# Designing an antibody against a 2Fe-2S ferredoxin-type protein

Target, a bacterial 2Fe-2S ferredoxin-type domain-containing protein: MSDLEFQKRTVKIKLYAEEHSFDVEPDETILQAAMNEGLDPPFSCQIGICTTCRAMLKSGKVEMEERDGLTDDEIEEGYVLTCQSHPLTDDVYVDYDV

Starting antibody Fv, numbered sequentially along each chain: VH: QVQLVQSGAEVKKPGASVKVSCKAFGYTLTRNLMHWVRQAPGQGLEWVGWIAPRSDITKYAQKFQGRVTMTRDTSISTAYMELSRLRSDDTAVYYCARLVLLPYGVALDVWGQGTMVTVSS VL: DIQMTQSPSSVSASVGDRVTIACRASQDIGIFLNWYQQRPGKAPQLLIYAASRLQSGVPSRFSGSGSGTDFTLTINSLQPEDFATYYCQQAYTTTLTFGGGTKLEIK

Backbone model:
């Protein structure tokens, strides 16, 4: 993982039937930024070994620090671990309600 | 070095309001939820609520709903808790504490020194 | 709200003793359980997070265990500075709740 590849980006999430948009700082994950907005996304381990923080990536690209909690099939379906995810593009949209 | 420094002790009459401040040093108040916890003399810890660092979102314990307001001023790195319509059973030490994300959880890692609020006639 | 029940409410022990404090949650909270130490006249300090993980600078004589609804804090060789009140606190939701506390008195 390269620290030089992350930029401050706005992401959109769907959580509990509502959509939210917020900035993710270069040193934050999507989960961390959502928590700093006062949202209540699901999480457990925060180190990438479980799936509690997973969401479906509907658009954009992310980089995950660790992804061992997801099966290869889940990754192919578009699931990401938001506790490990950094947005790489400006159009990231993740859906927790899937 | 992260520190939270709170305003001084207050003495209030029933029916008044109090506003306690919590100034942050060593980190940017745009990160971490700020929690408020109180402790009546000789009693345990009681959660009051939290304020988000980047939005207007707050959450209050049910017993304080309608009487507590939490705000912040990021330009001076200060969070506030205001409690209105004070009663004698609001006499307590009020703490601010920041919530940190840790592997496998969250915790209140840094606490202010506490502010004694005394409500007496 | 998730209710946290601590027992005992107080315990008296000697230096060198092994002390165990229990905490029970009203629902399954996984490992999202923290322990705090509060010395007289001081603010609480984080001792253990995630049921069993020691905060930086906490002596290894402290340990935590449990998951789900039942948790314990253990001090394996009680020292004079361990005279304090101990609180468990659920962190499963952002609406935190604390146990009633356990006062540890040194004989």
């Amino acid at each position: 993982m390269s620290d030089l590849e992350f930029q401050k980006r706005t992401v959109k999430i769907k959580l509990y039937a509502e959509e939210h948009s917020f900035d993710v700082e270069p040193d934050e994950t999507i989960l961390q930024a959502a928590m700093n907005e006062g949202l209540d996304p699901p999480f457990s381990c925060q180190i990438g070994i479980c799936t509690t923080c997973r969401a479906m990536l509907k658009s954009g690209k992310v980089e995950m620090e660790e992804r061992d909690g997801l099966t290869d099939d889940e990754i192919e379906e578009g699931y990401v671990l938001t506790c490990q995810s950094h947005p790489l593009t400006d159009d990231v949209y993740v859906d927790y309600d899937v | 070095q992260v520190q939270l420094v709170q305003s001084g002790a207050e003495v209030k009459k029933p029916g008044a309001s109090v506003k306690v401040s919590c100034k942050a040093f060593g980190y940017t108040l745009t990160r971490n939820l700020m929690h408020w916890v109180r402790q009546a003399p000789g009693q345990g810890l009681e959660w009051v609520g939290w304020i988000a660092p980047r939005s207007d979102i707050t959450k209050y314990a049910q017993k304080f709903q309608g009487r507590v307001t939490m705000t912040r001023d990021t330009s001076i790195s200060t969070a506030y808790m205001e409690l209105s319509r004070l009663r004698s059973d609001d006499t307590a030490v009020y703490y601010c504490a920041r919530l940190v994300l840790l592997p496998y959880g969250v915790a209140l890692d840094v606490w202010g020194q506490g502010t004694m609020v005394t409500v007496s006639s | 709200d998730i209710q946290m029940t601590q027992s005992p409410s107080s315990v008296s022990a000697s230096v060198g003793d092994r002390v165990t404090i229990a905490c029970r949650a009203s629902q399954d909270i996984g490992i999202f359980l923290n322990w705090y130490q509060q010395r007289p006249g001081k603010a609480p300090q984080l001792l253990i997070y995630a049921a069993s993980r020691l905060q930086s600078g906490v002596p290894s004589r402290f340990s935590g265990s449990g998951s789900g609804t039942d948790f314990t804090l253990t001090i394996n060789s009680l020292q004079p500075e361990d005279f304090a009140t101990y609180y468990c606190q659920q962190a499963y939701t952002t609406t935190l709740t604390f146990g009633g506390g356990t006062k540890l008195e040194i004989k």

All structures and binding outcomes here are computed, not measured.

## The acidic patch and hydrophobic contacts

What do heavy-chain R31D and R54T do?

Prediction: Modelled affinity decreases sharply. In the starting baseline, heavy-chain R31 (CDR-H1) forms salt bridges with target D27 and E28, and R54 (CDR-H2) with target E28. The candidate cannot be placed reliably, plausibly because it loses two positive charges and brings an acid to an acidic patch.

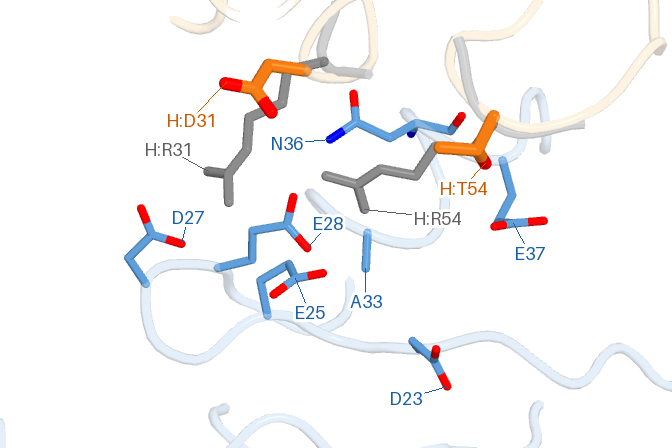
Heavy-chain R31D and R54T overlaid on the baseline pose near target D27 and E28, with old side chains gray, new ones orange and target residues blue. Dashes in these pictures mark polar contacts in a single prediction; a bond that most other predictions lack is treated as absent in the text.

What about heavy-chain V106L?

Prediction: It is predicted to be tolerated, with no real gain, and is not kept. Either CDR-H3 side chain rests against target F43, although heavy-chain Y104 loses contact with target I49.

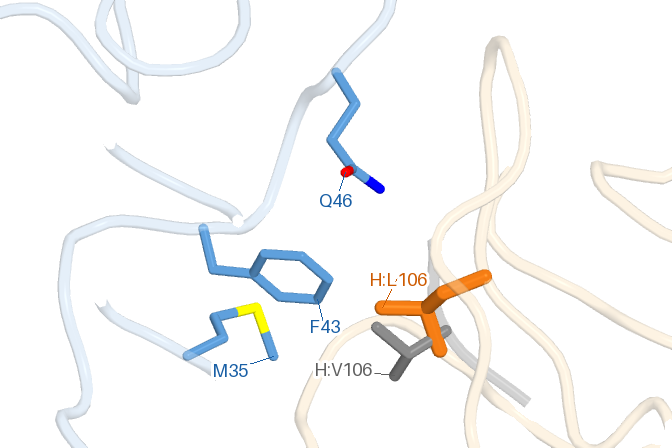
Heavy-chain V106L with target M35, F43 and Q46.

How do heavy-chain R31H, N32T, S55G and L102I fare?

Prediction: A much weaker binder is expected, with no dependable pose. The original residues bond to target D27 and E28, N36, E37 and Q46, respectively. Mostly neutral histidine may replace arginine poorly, but no mutation is isolated.

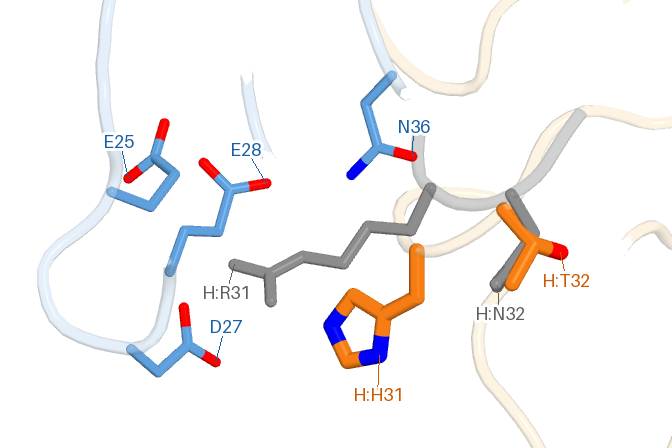
Heavy-chain R31H and N32T with target D27, E28 and N36.

What follows from heavy-chain R54Y with light-chain F32W?

Prediction: The pair is predicted to be very damaging, leaving the binding mode uncertain. Tyrosine cannot keep the salt bridge to target E28, and tryptophan may crowd target F43 and S44, where the CDR-L1 phenylalanine sits.

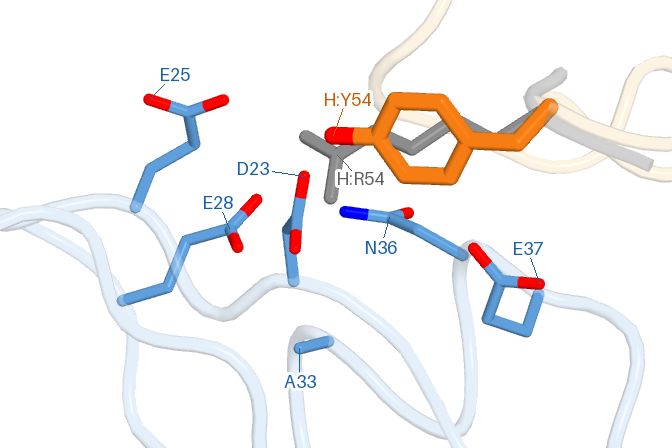
Heavy-chain R54Y overlaid on the baseline pose near target E28 and N36.

What if heavy-chain N32T, P103F and Y104I join light-chain F32L?

Prediction: They are predicted to weaken binding greatly. Baseline heavy-chain P103 and Y104 together cover target C45, I47 and I49. The replacements there remain hydrophobic, so shape may matter, but no trustworthy pose identifies the cause.

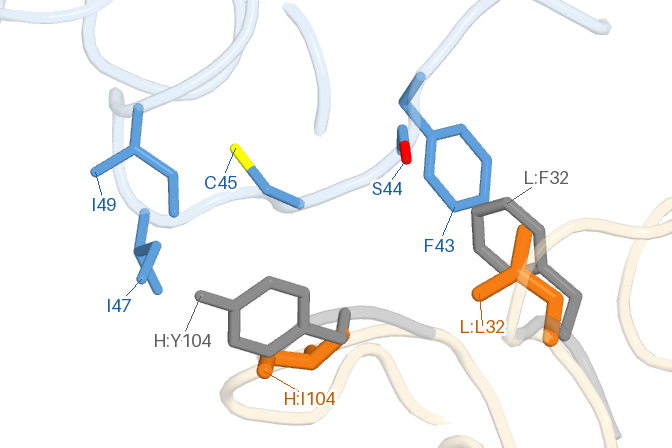
Heavy-chain Y104I and light-chain F32L overlaid on the baseline pose near target F43, C45 and I47.

## Around target N36 to D40

What does heavy-chain I57K change?

Prediction: Computed affinity increases, and this becomes the baseline. Lysine keeps the CDR-H2 contact with target G38 and adds a hydrogen bond to its backbone, which isoleucine's side chain cannot make. Heavy-chain R54 and S55 also settle against target E37 while contacts with target N36 rearrange, so the new bond may be only part of the reason.

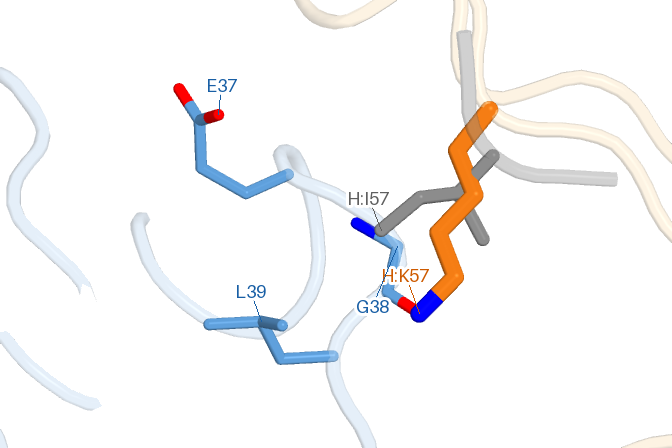
Heavy-chain I57K with target E37, G38 and L39.

How about heavy-chain D56G with light-chain T94Q?

Prediction: A stronger binder is expected, and both mutations carry forward. In CDR-L3, threonine only grazes target D40, whereas the longer glutamine lies against it and hydrogen-bonds to the target L39 backbone. Heavy-chain position 56 has no lasting contact either way, though removing an acid near an acidic target could help.

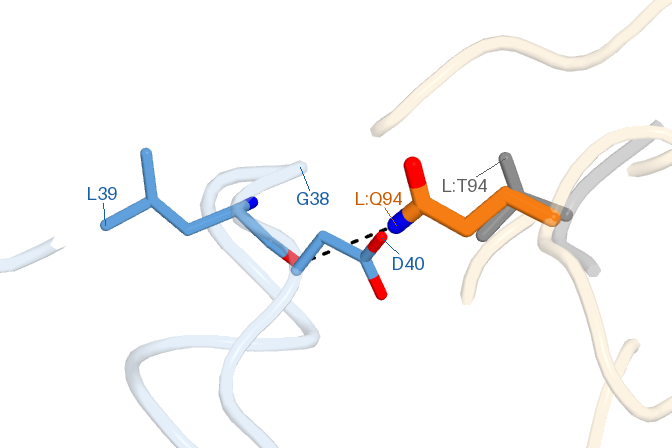
Light-chain T94Q with target G38, L39 and D40.

What comes of heavy-chain T30D, R31Q and Y104R with light-chain Q94K?

Prediction: Modelled affinity decreases steeply, and no convincing pose emerges. The mutations remove the charge paired with target D27, the ring against target I47 and I49, and the glutamine bonded to target L39. Any of these could contribute.

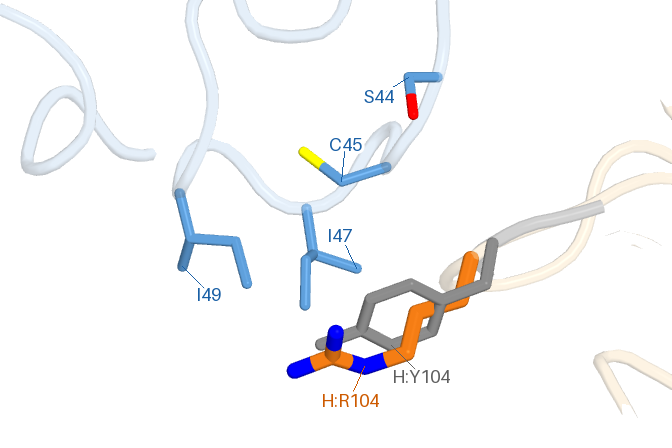
Heavy-chain Y104R with target C45, I47 and I49.

And heavy-chain A52Y with R54S?

Prediction: They are predicted to be severely damaging. Serine gives up the salt bridge to target E28, and tyrosine may not fit where alanine skims target N36 to G38. Without a reliable structure, both remain inferences.

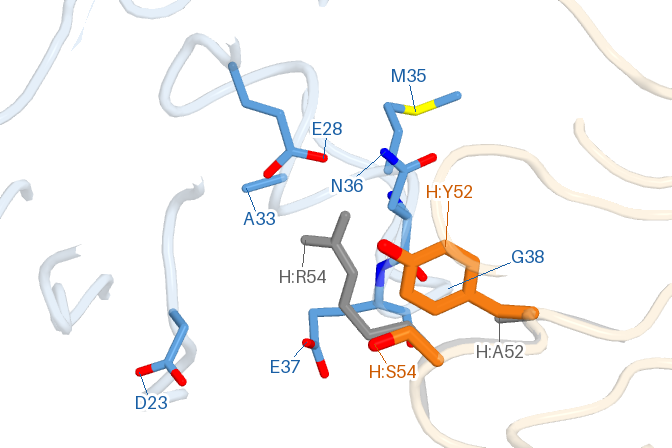
Heavy-chain A52Y and R54S overlaid on the baseline pose near target E28, N36 and G38.

## CDR-H3 and the light chain

How do heavy-chain L29F, K57R and Y104G fare with light-chain Q94N?

Prediction: They are predicted to weaken binding. Glycine keeps the backbone bond to target C45 but loses tyrosine's packing against target C45, I47 and I49. The shorter asparagine loses the bond to target L39, arginine bonds to the backbone of target E37 instead of G38, and heavy-chain position 29 stays unengaged.

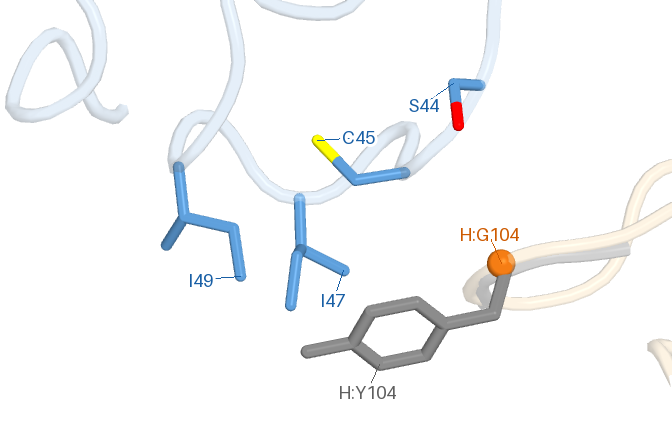
Heavy-chain Y104G with target C45, I47 and I49.

What about heavy-chain P103V with light-chain F32Y?

Prediction: Computed affinity decreases. Valine still meets target I47, and the new tyrosine hydrogen-bonds to target S44 and the F43 backbone. Heavy-chain Y104 gains a backbone bond to target S44 but leaves I47 and I49, suggesting that extra hydrogen bonds do not repay the lost packing.

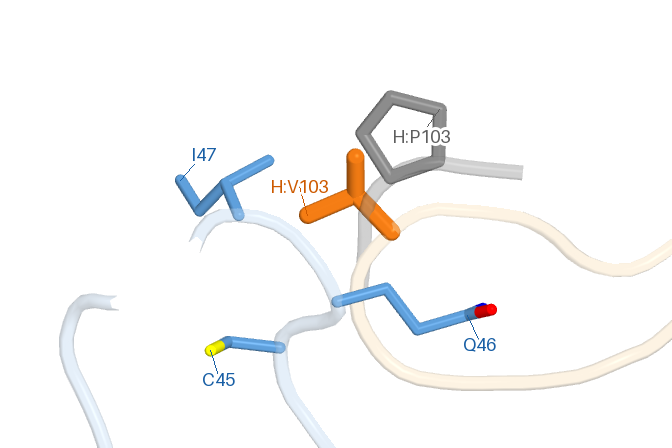
Heavy-chain P103V with target C45, Q46 and I47.

What does light-chain R53N do?

Prediction: Modelled affinity is essentially unchanged, and the baseline stays. Neither CDR-L2 residue holds a target contact. Heavy-chain Y104 loses touch with target I49, again without evident cost.

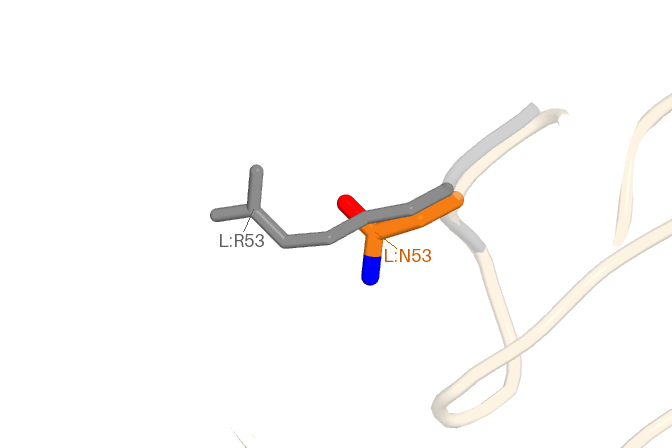
Light-chain R53N, with no target residue close enough to draw.

## Across the heavy-chain loops

What follows from heavy-chain R31N, N32T, S55H and K57Y?

Prediction: A far weaker binder is expected, with its placement unresolved. Two positive charges disappear, including the partner of target D27, and rings replace residues bonded to the backbone of target E37 and G38. Charge and crowding may both matter.

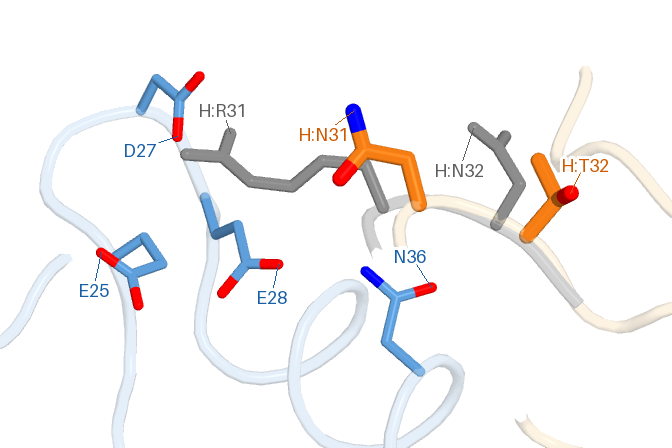
Heavy-chain R31N and N32T with target E25, D27 and N36.

How about heavy-chain W50Q, R54H, L102Q and P103M?

Prediction: Computed affinity decreases drastically. In the baseline, these residues engage target G38, E28, Q46 and I47, respectively. Losing arginine's charge or proline's rigidity could be costly, but there is no credible pose to check.

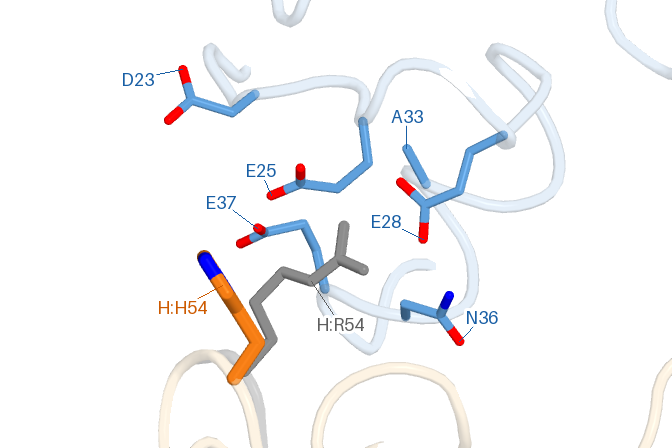
Heavy-chain R54H overlaid on the baseline pose near target E28 and E37.

What if heavy-chain S55N, K57I and L101F join light-chain R53N?

Prediction: They are predicted to strengthen binding and form the new baseline. Heavy-chain N55 keeps the bond to the target E37 backbone and adds one to its side chain. The larger phenylalanine extends leucine's contacts with target Q32 and M35 to N36, and heavy-chain R31 gains a salt bridge to target E25. These gains may outweigh losing lysine's bond to target G38. Light-chain N53 remains unengaged.

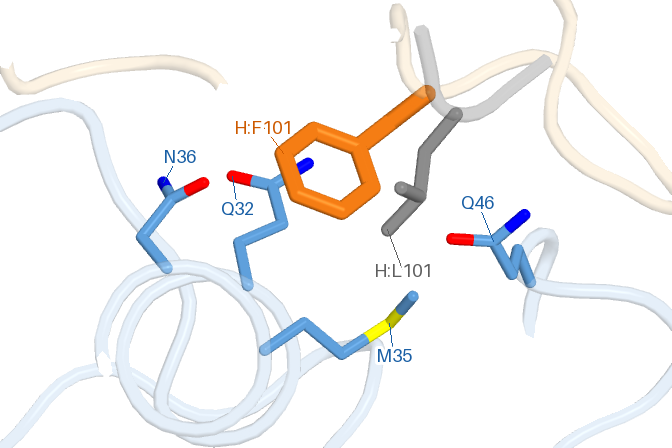
Heavy-chain L101F with target Q32, M35 and N36.

## The tip of CDR-H3

What does heavy-chain Y104D change?

Prediction: It is predicted to be damaging. Aspartate only brushes target C45 and I47, losing tyrosine's packing and its backbone bond to C45. A short, charged side chain seems ill suited to this hydrophobic patch.

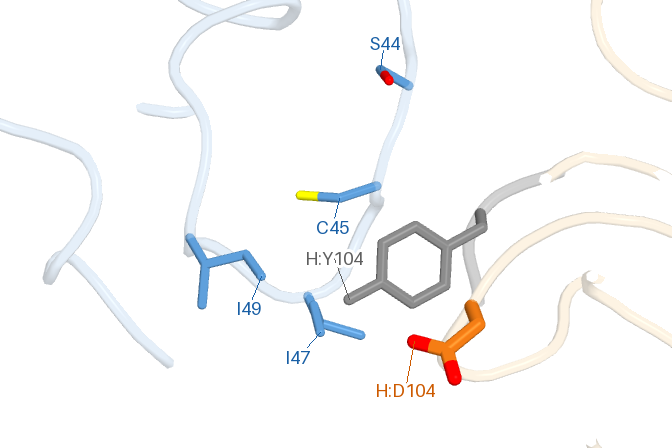
Heavy-chain Y104D with target C45, I47 and I49.

How do heavy-chain Y104V and V106M fare?

Prediction: A weaker binder is expected. Valine retains only target I47 among tyrosine's partners, and heavy-chain L102 loses its backbone bond to target Q46. Methionine's closer contact with target M35 and gains elsewhere apparently do not compensate.

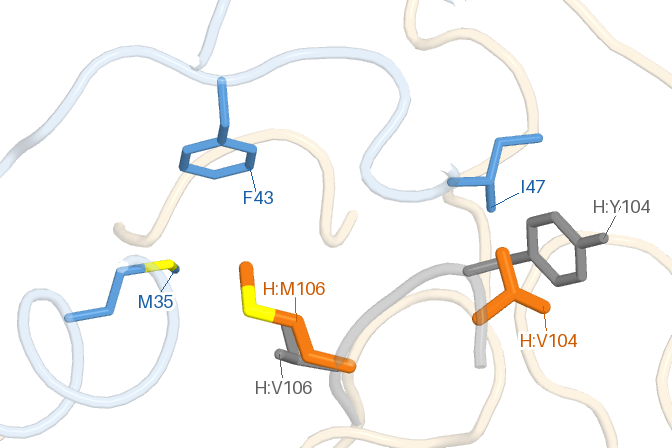
Heavy-chain Y104V and V106M near target M35, F43 and I47, with the baseline overlaid on the candidate's pose.

## What the target wants

The best design carries heavy-chain S55N, D56G and L101F and light-chain R53N and T94Q, with heavy-chain position 57 back to isoleucine. It is predicted to bind far more strongly than the start, through a confidently modelled interface.

Final sequence: VH: QVQLVQSGAEVKKPGASVKVSCKAFGYTLTRNLMHWVRQAPGQGLEWVGWIAPRNGITKYAQKFQGRVTMTRDTSISTAYMELSRLRSDDTAVYYCARLVFLPYGVALDVWGQGTMVTVSS VL: DIQMTQSPSSVSASVGDRVTIACRASQDIGIFLNWYQQRPGKAPQLLIYAASNLQSGVPSRFSGSGSGTDFTLTINSLQPEDFATYYCQQAYTQTLTFGGGTKLEIK

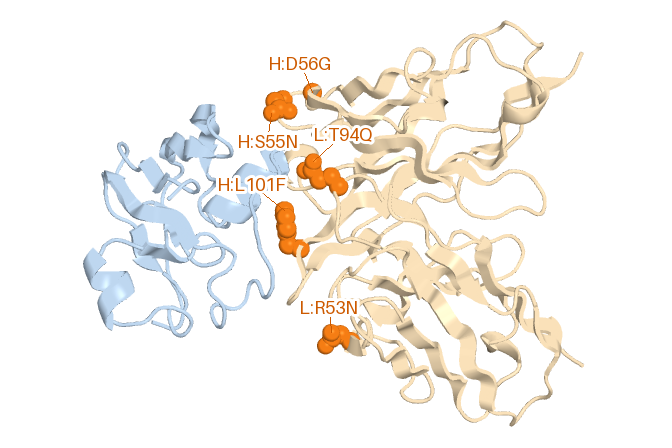
The final complex, with the target pale blue, the binder pale orange and side chains that differ from the start as orange spheres.

The predictions favor arginines at heavy-chain 31 and 54, facing target E25, D27 and E28, although neither is mutated alone. They favor tyrosine at heavy-chain 104 over target C45, I47 and I49, with heavy-chain P103 beside it and the CDR-H3 backbone bonded to target Q46. Heavy-chain W50 and F101 and light-chain F32 supply further aromatic packing. Amides at heavy-chain 55 and light-chain 94 appear to suit target E37 and the L39 backbone, though, like heavy-chain F101, they arrive alongside other mutations.

The predictions argue against removing positive charge opposite the acidic patch, shrinking or charging heavy-chain 104, and trading its hydrophobic packing for extra hydrogen bonds.